Client: My target is a BetI-type transcriptional repressor C-terminal domain-containing protein from Microbacterium.

Target sequence: MTTAADDVLQLGIVERNLDRRELVRMFSIVSAEATDPGHEAHDWLRQRYARVIADYAGAIAADRAAGRIDPPVGDDTALAALVITGWEGVQIRWLADDSDPVAAMSLLLSSALRPRAA

Starting nanobody: EVQLVESGGGLVQTGGSLRLSCTASGSTDNIDVTGWYRQVPGTQYELVAGILPVGVTAYEDSVKGRFTISRDNAKNTLYLQMNSLKPEDTGMYYCAGFDYFRLRGSWGQGTQVTVSS

Co-folded model of the target and the binder:
């Protein structure tokens, strides 16, 4: 079973060393423009977020039920939304200053999901 | 899962034109960005052109004005019109689709473009 952390952290892996910087930048621009309800991509963006958030919330719920994490927040959908929002932010920062998006996401994931201390 | 199939490559003389096609099949709901990459032997892959659902495009500087990326959503097909081809355009061209939130790429087997002088 893939954990929520594993799903997000795969974002740093490029199987053919394809440079994804330009594609990530293009998606970020569309996302900002599509926040306008009149934009032709608005409904596409809303549905895309809904699917992604639901998928990650399911992964968080499975990790919680298995005792792998102990998040301080009980709302798995809210946690998923936080993770996805944080991921978008770390990518934008990476584009701007070449920061390490994996290191930033690892901190967010450990803080928000709190791997079990056992 | 998405399957991508490229076509349209071949041998062409300098100054000639080619049109590459990439047809997607399977579940395309999670494909956020599509584009064409190329690899010149001994180099890294580079983005040649990319396109978003709303028609925003980006091009590598060396192909601007000569190449045009476009999409037919009804056919799930991505195109690359390549005009004024030069020998340095020679390479293997790959169609790629990208799931932004899982950083998973789908790409085809590639199609060879060879530009003779």
């Amino acid at each position: 079973m893939t954990t929520a952390a594993d799903d997000v952290l795969q974002l740093g892996i490029v199987e053919r060393n394809l440079d994804r910087r330009e594609l990530v930048r293009m998606f970020s621009i569309v996302s900002a423009e599509a926040t306008d309800p009149g934009h032709e991509a608005h409904d596409w963006l809303r549905q895309r977020y809904a699917r992604v958030i639901a998928d990650y919330a399911g992964a968080i719920a499975a990790d919680r039920a298995a005792g792998r994490i102990d998040p301080p927040v009980g709302d798995d959908t809210a946690l998923a939304a936080l993770v996805i929002t944080g991921w978008e932010g770390v990518q934008i920062r990476w584009l701007a200053d070449d920061s390490d998006p994996v290191a930033a996401m690892s901190l967010l994931l450990s803080s928000a999901l709190r791997p079990r201390a056992a | 899962e998405v399957q991508l199939v490229e076509s349209g490559g071949g041998l062409v003389q300098t100054g000639g034109s080619l049109r590459l096609s990439c047809t997607a099949s399977g579940s395309t709901d999670n494909i956020d960005v599509t584009g064409w990459y190329r690899q010149v032997p001994g180099t890294q892959y580079e983005l040649v052109a990319g396109i978003l659902p709303v028609g925003v495009t980006a091009y590598e500087d060396s192909v601007k004005g000569r190449f045009t990326i476009s999409r037919d959503n009804a056919k799930n097909t991505l195109y690359l019109q390549m005009n004024s081809l030069k020998p340095e355009d020679t390479g293997m061209y790959y169609c790629a689709g990208f799931d932004y939130f899982r950083l998973r790429g789908s790409w085809g087997q590639g199609t060879q473009v060879t530009v003779s002088s």

How does it sit?

Consultant: The complexes are computer models, and every binding outcome is predicted from them rather than measured. Numbering runs sequentially along each chain.

The binder's CDR3 loop sets Y100 and F101 against a helical surface including target F27 and E88. Binder D32 and D99 form salt bridges with target R48. CDR2 covers target M26, V30 and W44, while the framework meets the loop around target L18.

Client: What does the first trial, L52N+R102Y, do?

Consultant: Predicted binding is about unchanged, so the start remains the incumbent, the best design so far. Binder N52 keeps target M26 and hydrogen-bonds to its backbone, but leaves V30. Binder Y102 retains target Y56 without arginine's salt bridges to D7 and D55.

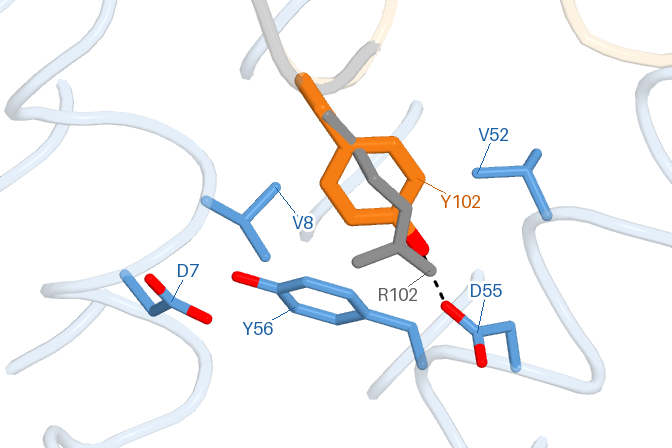
R102Y near target D7, D55 and Y56, with the old side chain gray, the new orange and target residues blue. Throughout, dashed lines are the polar contacts of just the one model drawn; the discussion ignores those that don't recur across predictions.

Client: And L52F+D99S?

Consultant: That is a far poorer predicted binder, with no reliable placement. It changes the leucine against target M26 and V30 and removes an acid paired with target R48. Either swap could be responsible.

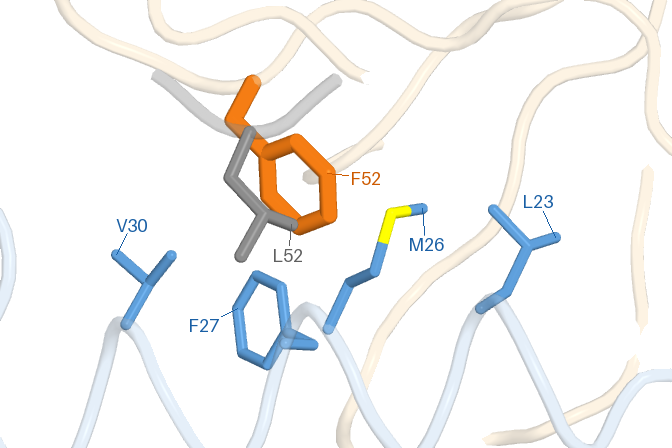
L52F beside target M26, F27 and V30.

Client: What about R102G?

Consultant: It is a poorer predicted binder, and its pose is uncertain. Glycine has no side chain to reach target D7, D55 or Y56. Since tyrosine is tolerated alongside L52N, size or backbone restraint may matter more here than charge.

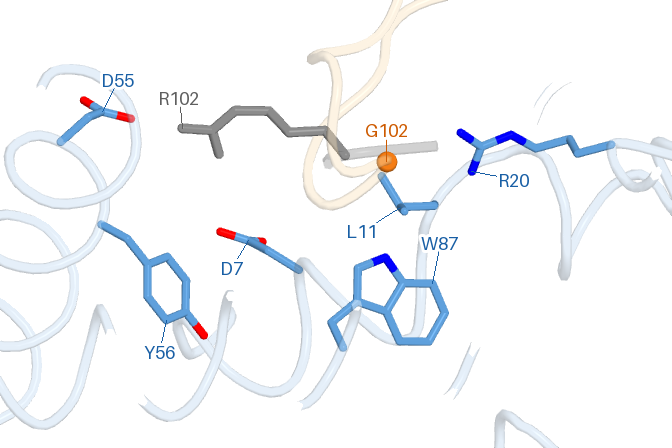
R102G with target D7, D55 and Y56.

Client: How does D32F+V54N fare?

Consultant: It gives a much poorer predicted binder that cannot be placed confidently. Phenylalanine cannot keep the salt bridge to target R48, and asparagine makes the side chain facing target A41 polar. Their effects cannot be separated.

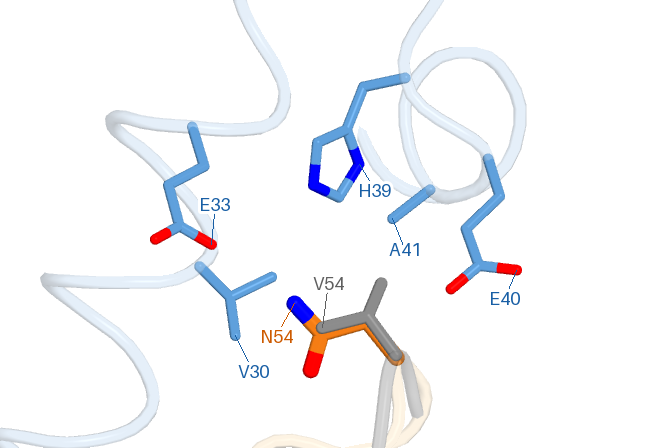
V54N, laid onto the earlier design's pose, near target V30, E40 and A41.

Client: And D29Y+N30S?

Consultant: The prediction is about level, and the incumbent stays. Binder Y29 loses the backbone hydrogen bond to target R51, while S30 only grazes target R48, which asparagine hydrogen-bonds. Those bonds appear dispensable.

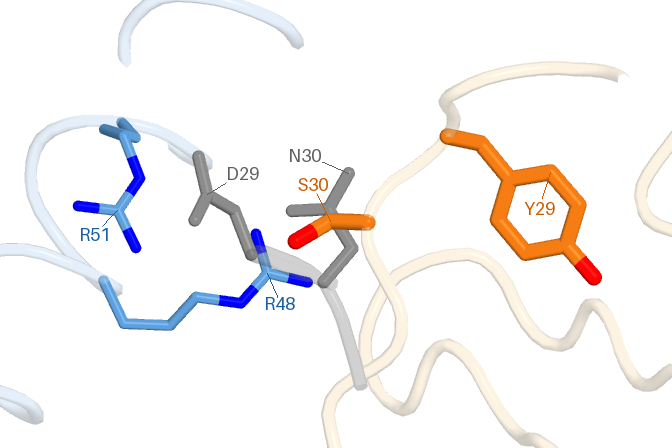
D29Y+N30S beside target R48 and R51.

Client: What does D32N do?

Consultant: It makes a poorer predicted binder. Asparagine is similar in size but neutral: the salt bridge to target R48 goes, and packing on F27 and W44 fades. Neighboring binder D29 and N30 lose hydrogen bonds too, suggesting that the charge helps seat CDR1.

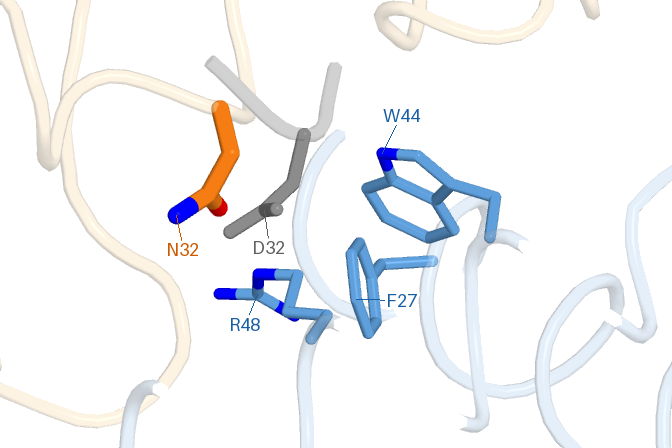
D32N with target F27, W44 and R48.

Client: How about P53R?

Consultant: This is a better predicted binder and becomes the incumbent. Arginine rests on target W44, as proline does. Elsewhere, binder F98 gains target L18, and binder L103 gains a backbone hydrogen bond to target R20. A long, positive side chain may suit tryptophan's electron-rich ring.

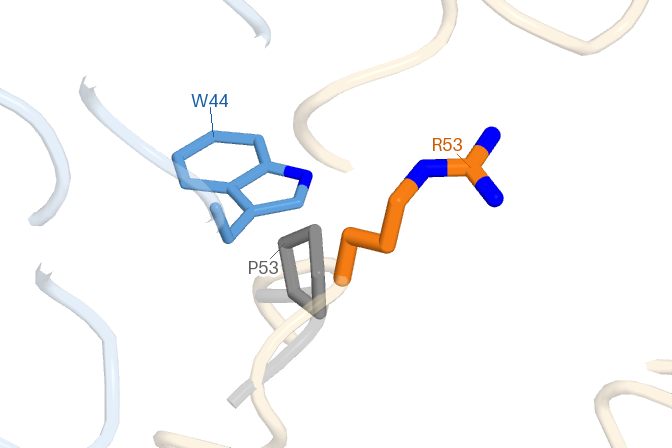
P53R beside target W44, with the old binder laid onto the new pose.

Client: And R53D at that same position?

Consultant: The result is a far poorer predicted binder. Aspartate scarcely reaches target W44, and the new contacts with L18 and R20 disappear. Proline and arginine both lie against the ring, so a short acid probably covers it badly.

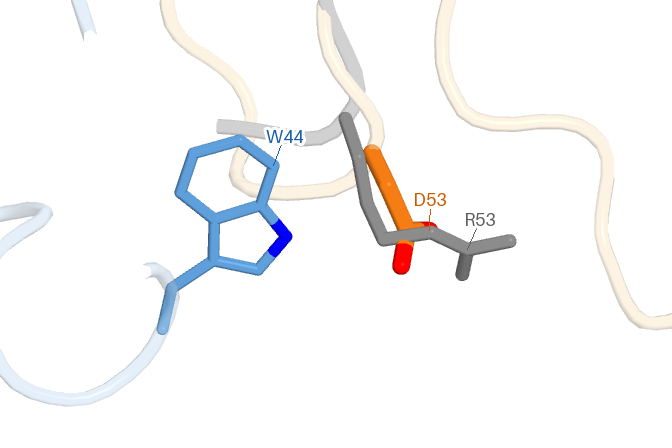
R53D beside target W44.

Client: What happens with L103G?

Consultant: Predicted binding holds about steady, so the swap is not kept. Leucine lies against target L11 and W87, whereas glycine only brushes them and loses the backbone bond to R20. This CDR3 side chain seems to add little overall.

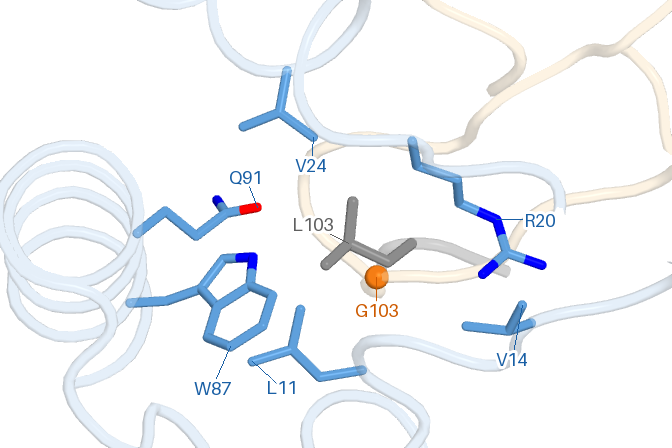
L103G near target L11, R20 and W87.

Client: And L52W?

Consultant: It is a much poorer predicted binder. Tryptophan keeps target M26 and F27 but loses V30, and binder V33 comes off target F27. The larger ring may crowd a site that leucine fits.

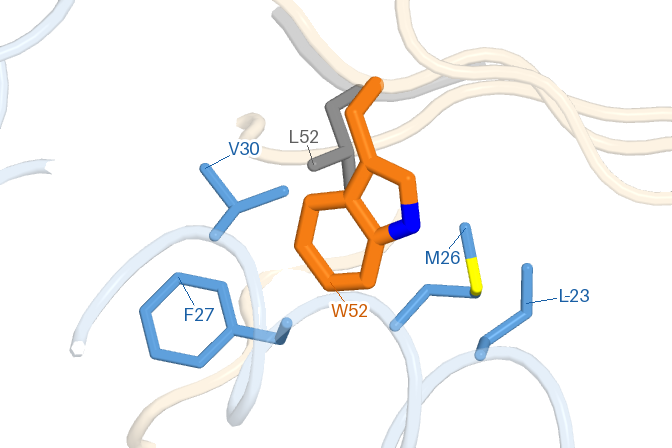
L52W among target M26, F27 and V30.

Client: What about F98L+L103G?

Consultant: The pair makes a better predicted binder, and both swaps carry forward. Binder position 98 trades target L18 and R20 for V24 while keeping L23. Binder G103 leaves target L11 and W87 and only skims R16 and N17. Since L103G alone changes little, F98L probably drives the gain, perhaps by fitting the aliphatic patch better, though it may need the glycine's flexibility.

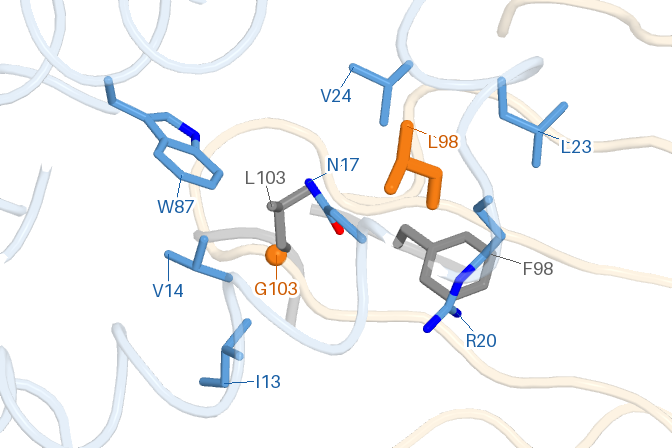
F98L+L103G near target R20, L23, V24 and W87.

Client: How does A58S+G105L compare?

Consultant: It is a better predicted binder and takes over as incumbent. Binder S58 touches target M26, as alanine does. Binder L105 settles against target L18 and R20, where glycine hardly reaches R20. Added nonpolar contact is a plausible reason, but neither swap is tested alone.

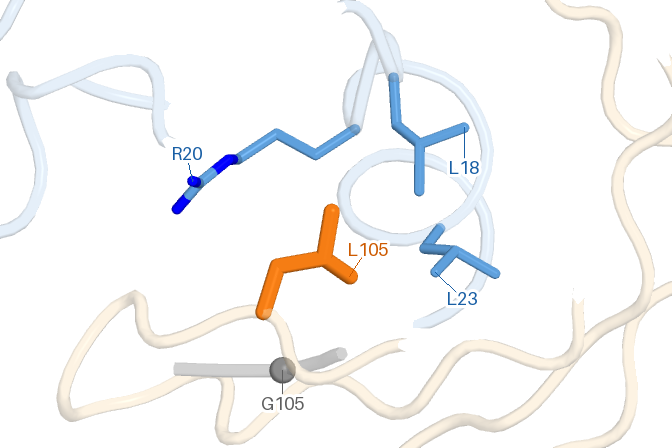
G105L with target L18, R20 and L23.

Client: And N30W+D32Y?

Consultant: That yields a far poorer predicted binder. Binder W30 lies on target R51 and V52, replacing hydrogen bonds to R48 and R51. Binder Y32 contacts target F27, W44 and R48, but R48 loses its salt bridges to both binder positions 32 and 99. Aromatic packing seems a weak substitute for that charge pairing.

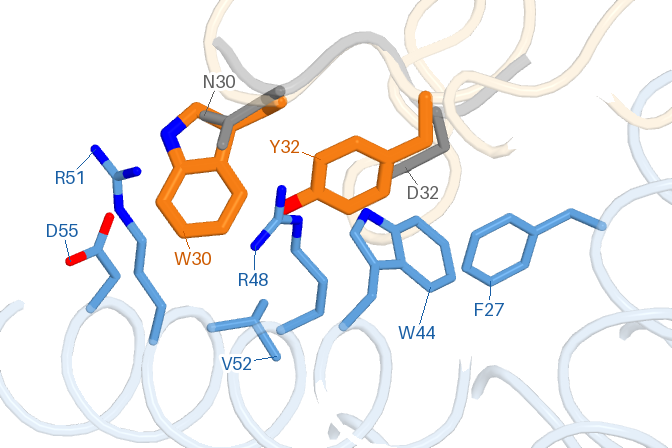
N30W+D32Y near target F27, W44, R48 and R51.

Client: What does I51Q+L98H give?

Consultant: A much poorer predicted binder. Binder position 51 just grazes target M26 either way. Binder H98 keeps target L23 and hydrogen-bonds to N17, but loses V24. Histidine may be too polar for this patch, or glutamine may disturb the nanobody's own packing.

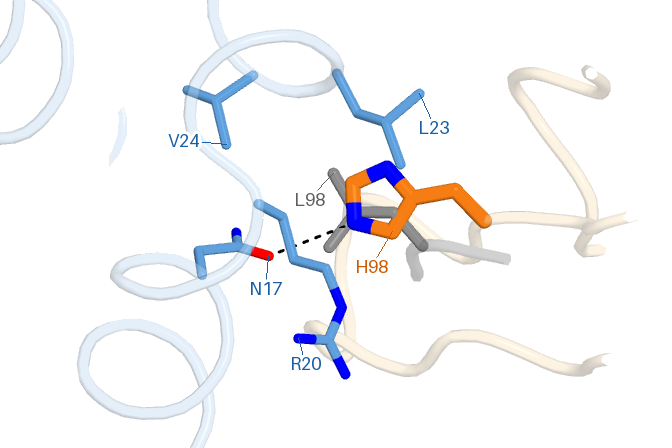
L98H beside target N17, L23 and V24.

Client: And G103Y+L105I?

Consultant: This trial produces a far poorer predicted binder. Binder Y103 replaces a backbone bond to target R20 with broad packing that includes V24, W87 and W94, while binder I105 keeps target L18 and R20. Those contacts do not explain the drop, though lost framework packing on target D19 and R16 hints at a disturbed fit.

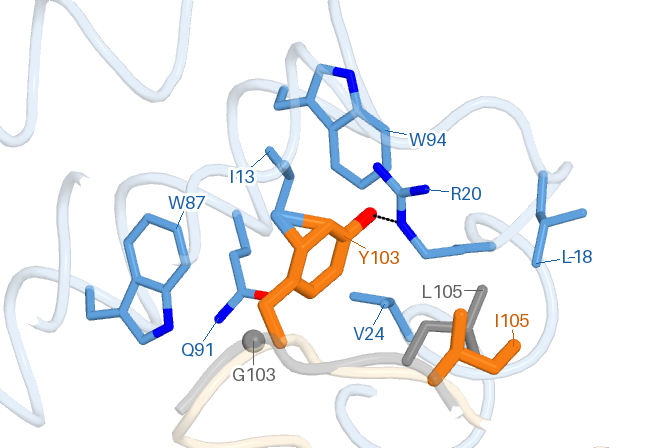
G103Y+L105I among target L18, R20, W87 and W94.

Client: How about D32Y+Y100D?

Consultant: It is a much poorer predicted binder, without a dependable pose. One swap removes an acid paired with target R48. The other removes a ring that meets target V24, F27 and E88 and hydrogen-bonds to Q91. The new aspartate might also repel target E88.

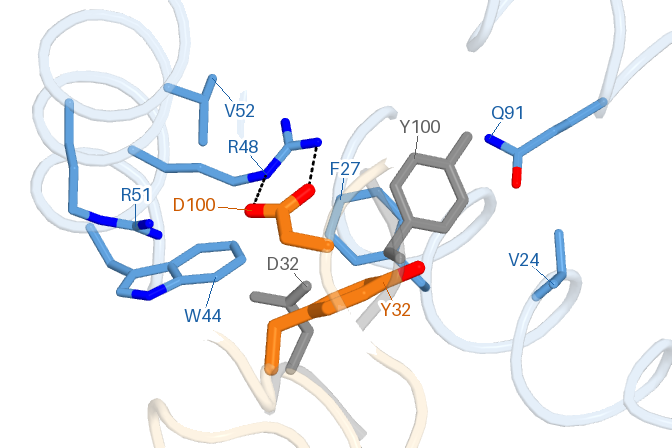
D32Y+Y100D with target V24, F27, R48 and Q91.

Client: And G35S?

Consultant: That swap makes a far poorer predicted binder. Serine presses on target L23, which glycine only brushes, while binder V33, Y37 and Y45 lose packing on target M26, D19 and N17, respectively. Even a small side chain may leave too little room here.

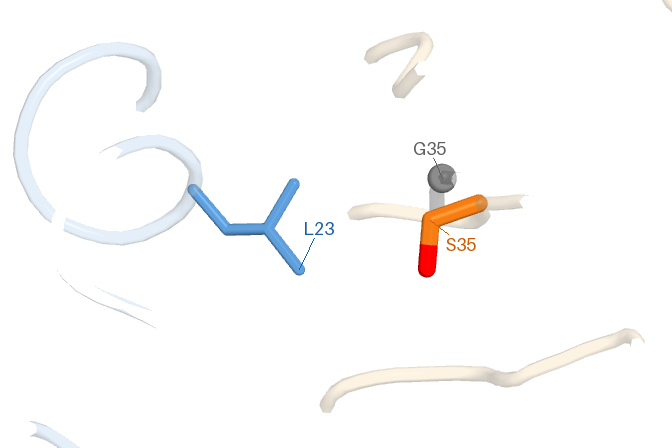
G35S beside target L23.

Client: Which design is best overall?

Consultant: The incumbent carrying P53R+A58S+F98L+L103G+G105L. It is a far better predicted binder than the start, with a confidently modelled interface.

Its sequence: EVQLVESGGGLVQTGGSLRLSCTASGSTDNIDVTGWYRQVPGTQYELVAGILRVGVTSYEDSVKGRFTISRDNAKNTLYLQMNSLKPEDTGMYYCAGLDYFRGRLSWGQGTQVTVSS

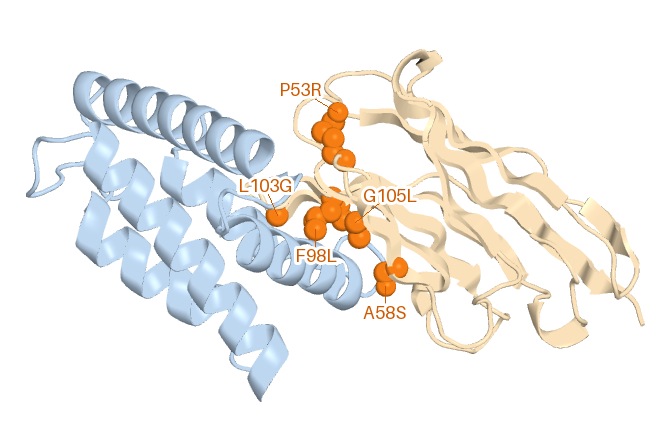
The final complex, with the target pale blue, the binder pale orange and side chains that differ from the start as orange spheres.

Client: What does this target want from a binder?

Consultant: The predictions favor acids at binder positions 32 and 99 facing target R48, with the clearest evidence for D32. Aromatic binder Y100 and F101 stay central around target F27, although neither is tested alone. Binder framework residues Y37, Y45, L47 and W107 cover the stretch around target L18 and L23.

Around that core, they favor binder R53 against target W44, and leucines at binder positions 52, 98 and probably 105, facing target M26 and V30, L23 and V24, and L18 and R20, respectively. Binder positions 29 and 30 look more forgiving, and 102 appears to accept a large side chain with or without charge.

In the binder, the predictions argue against neutralizing 32, an acid at 53, glycine at 102, enlarging G35, and bulky rings at 52 or possibly 103.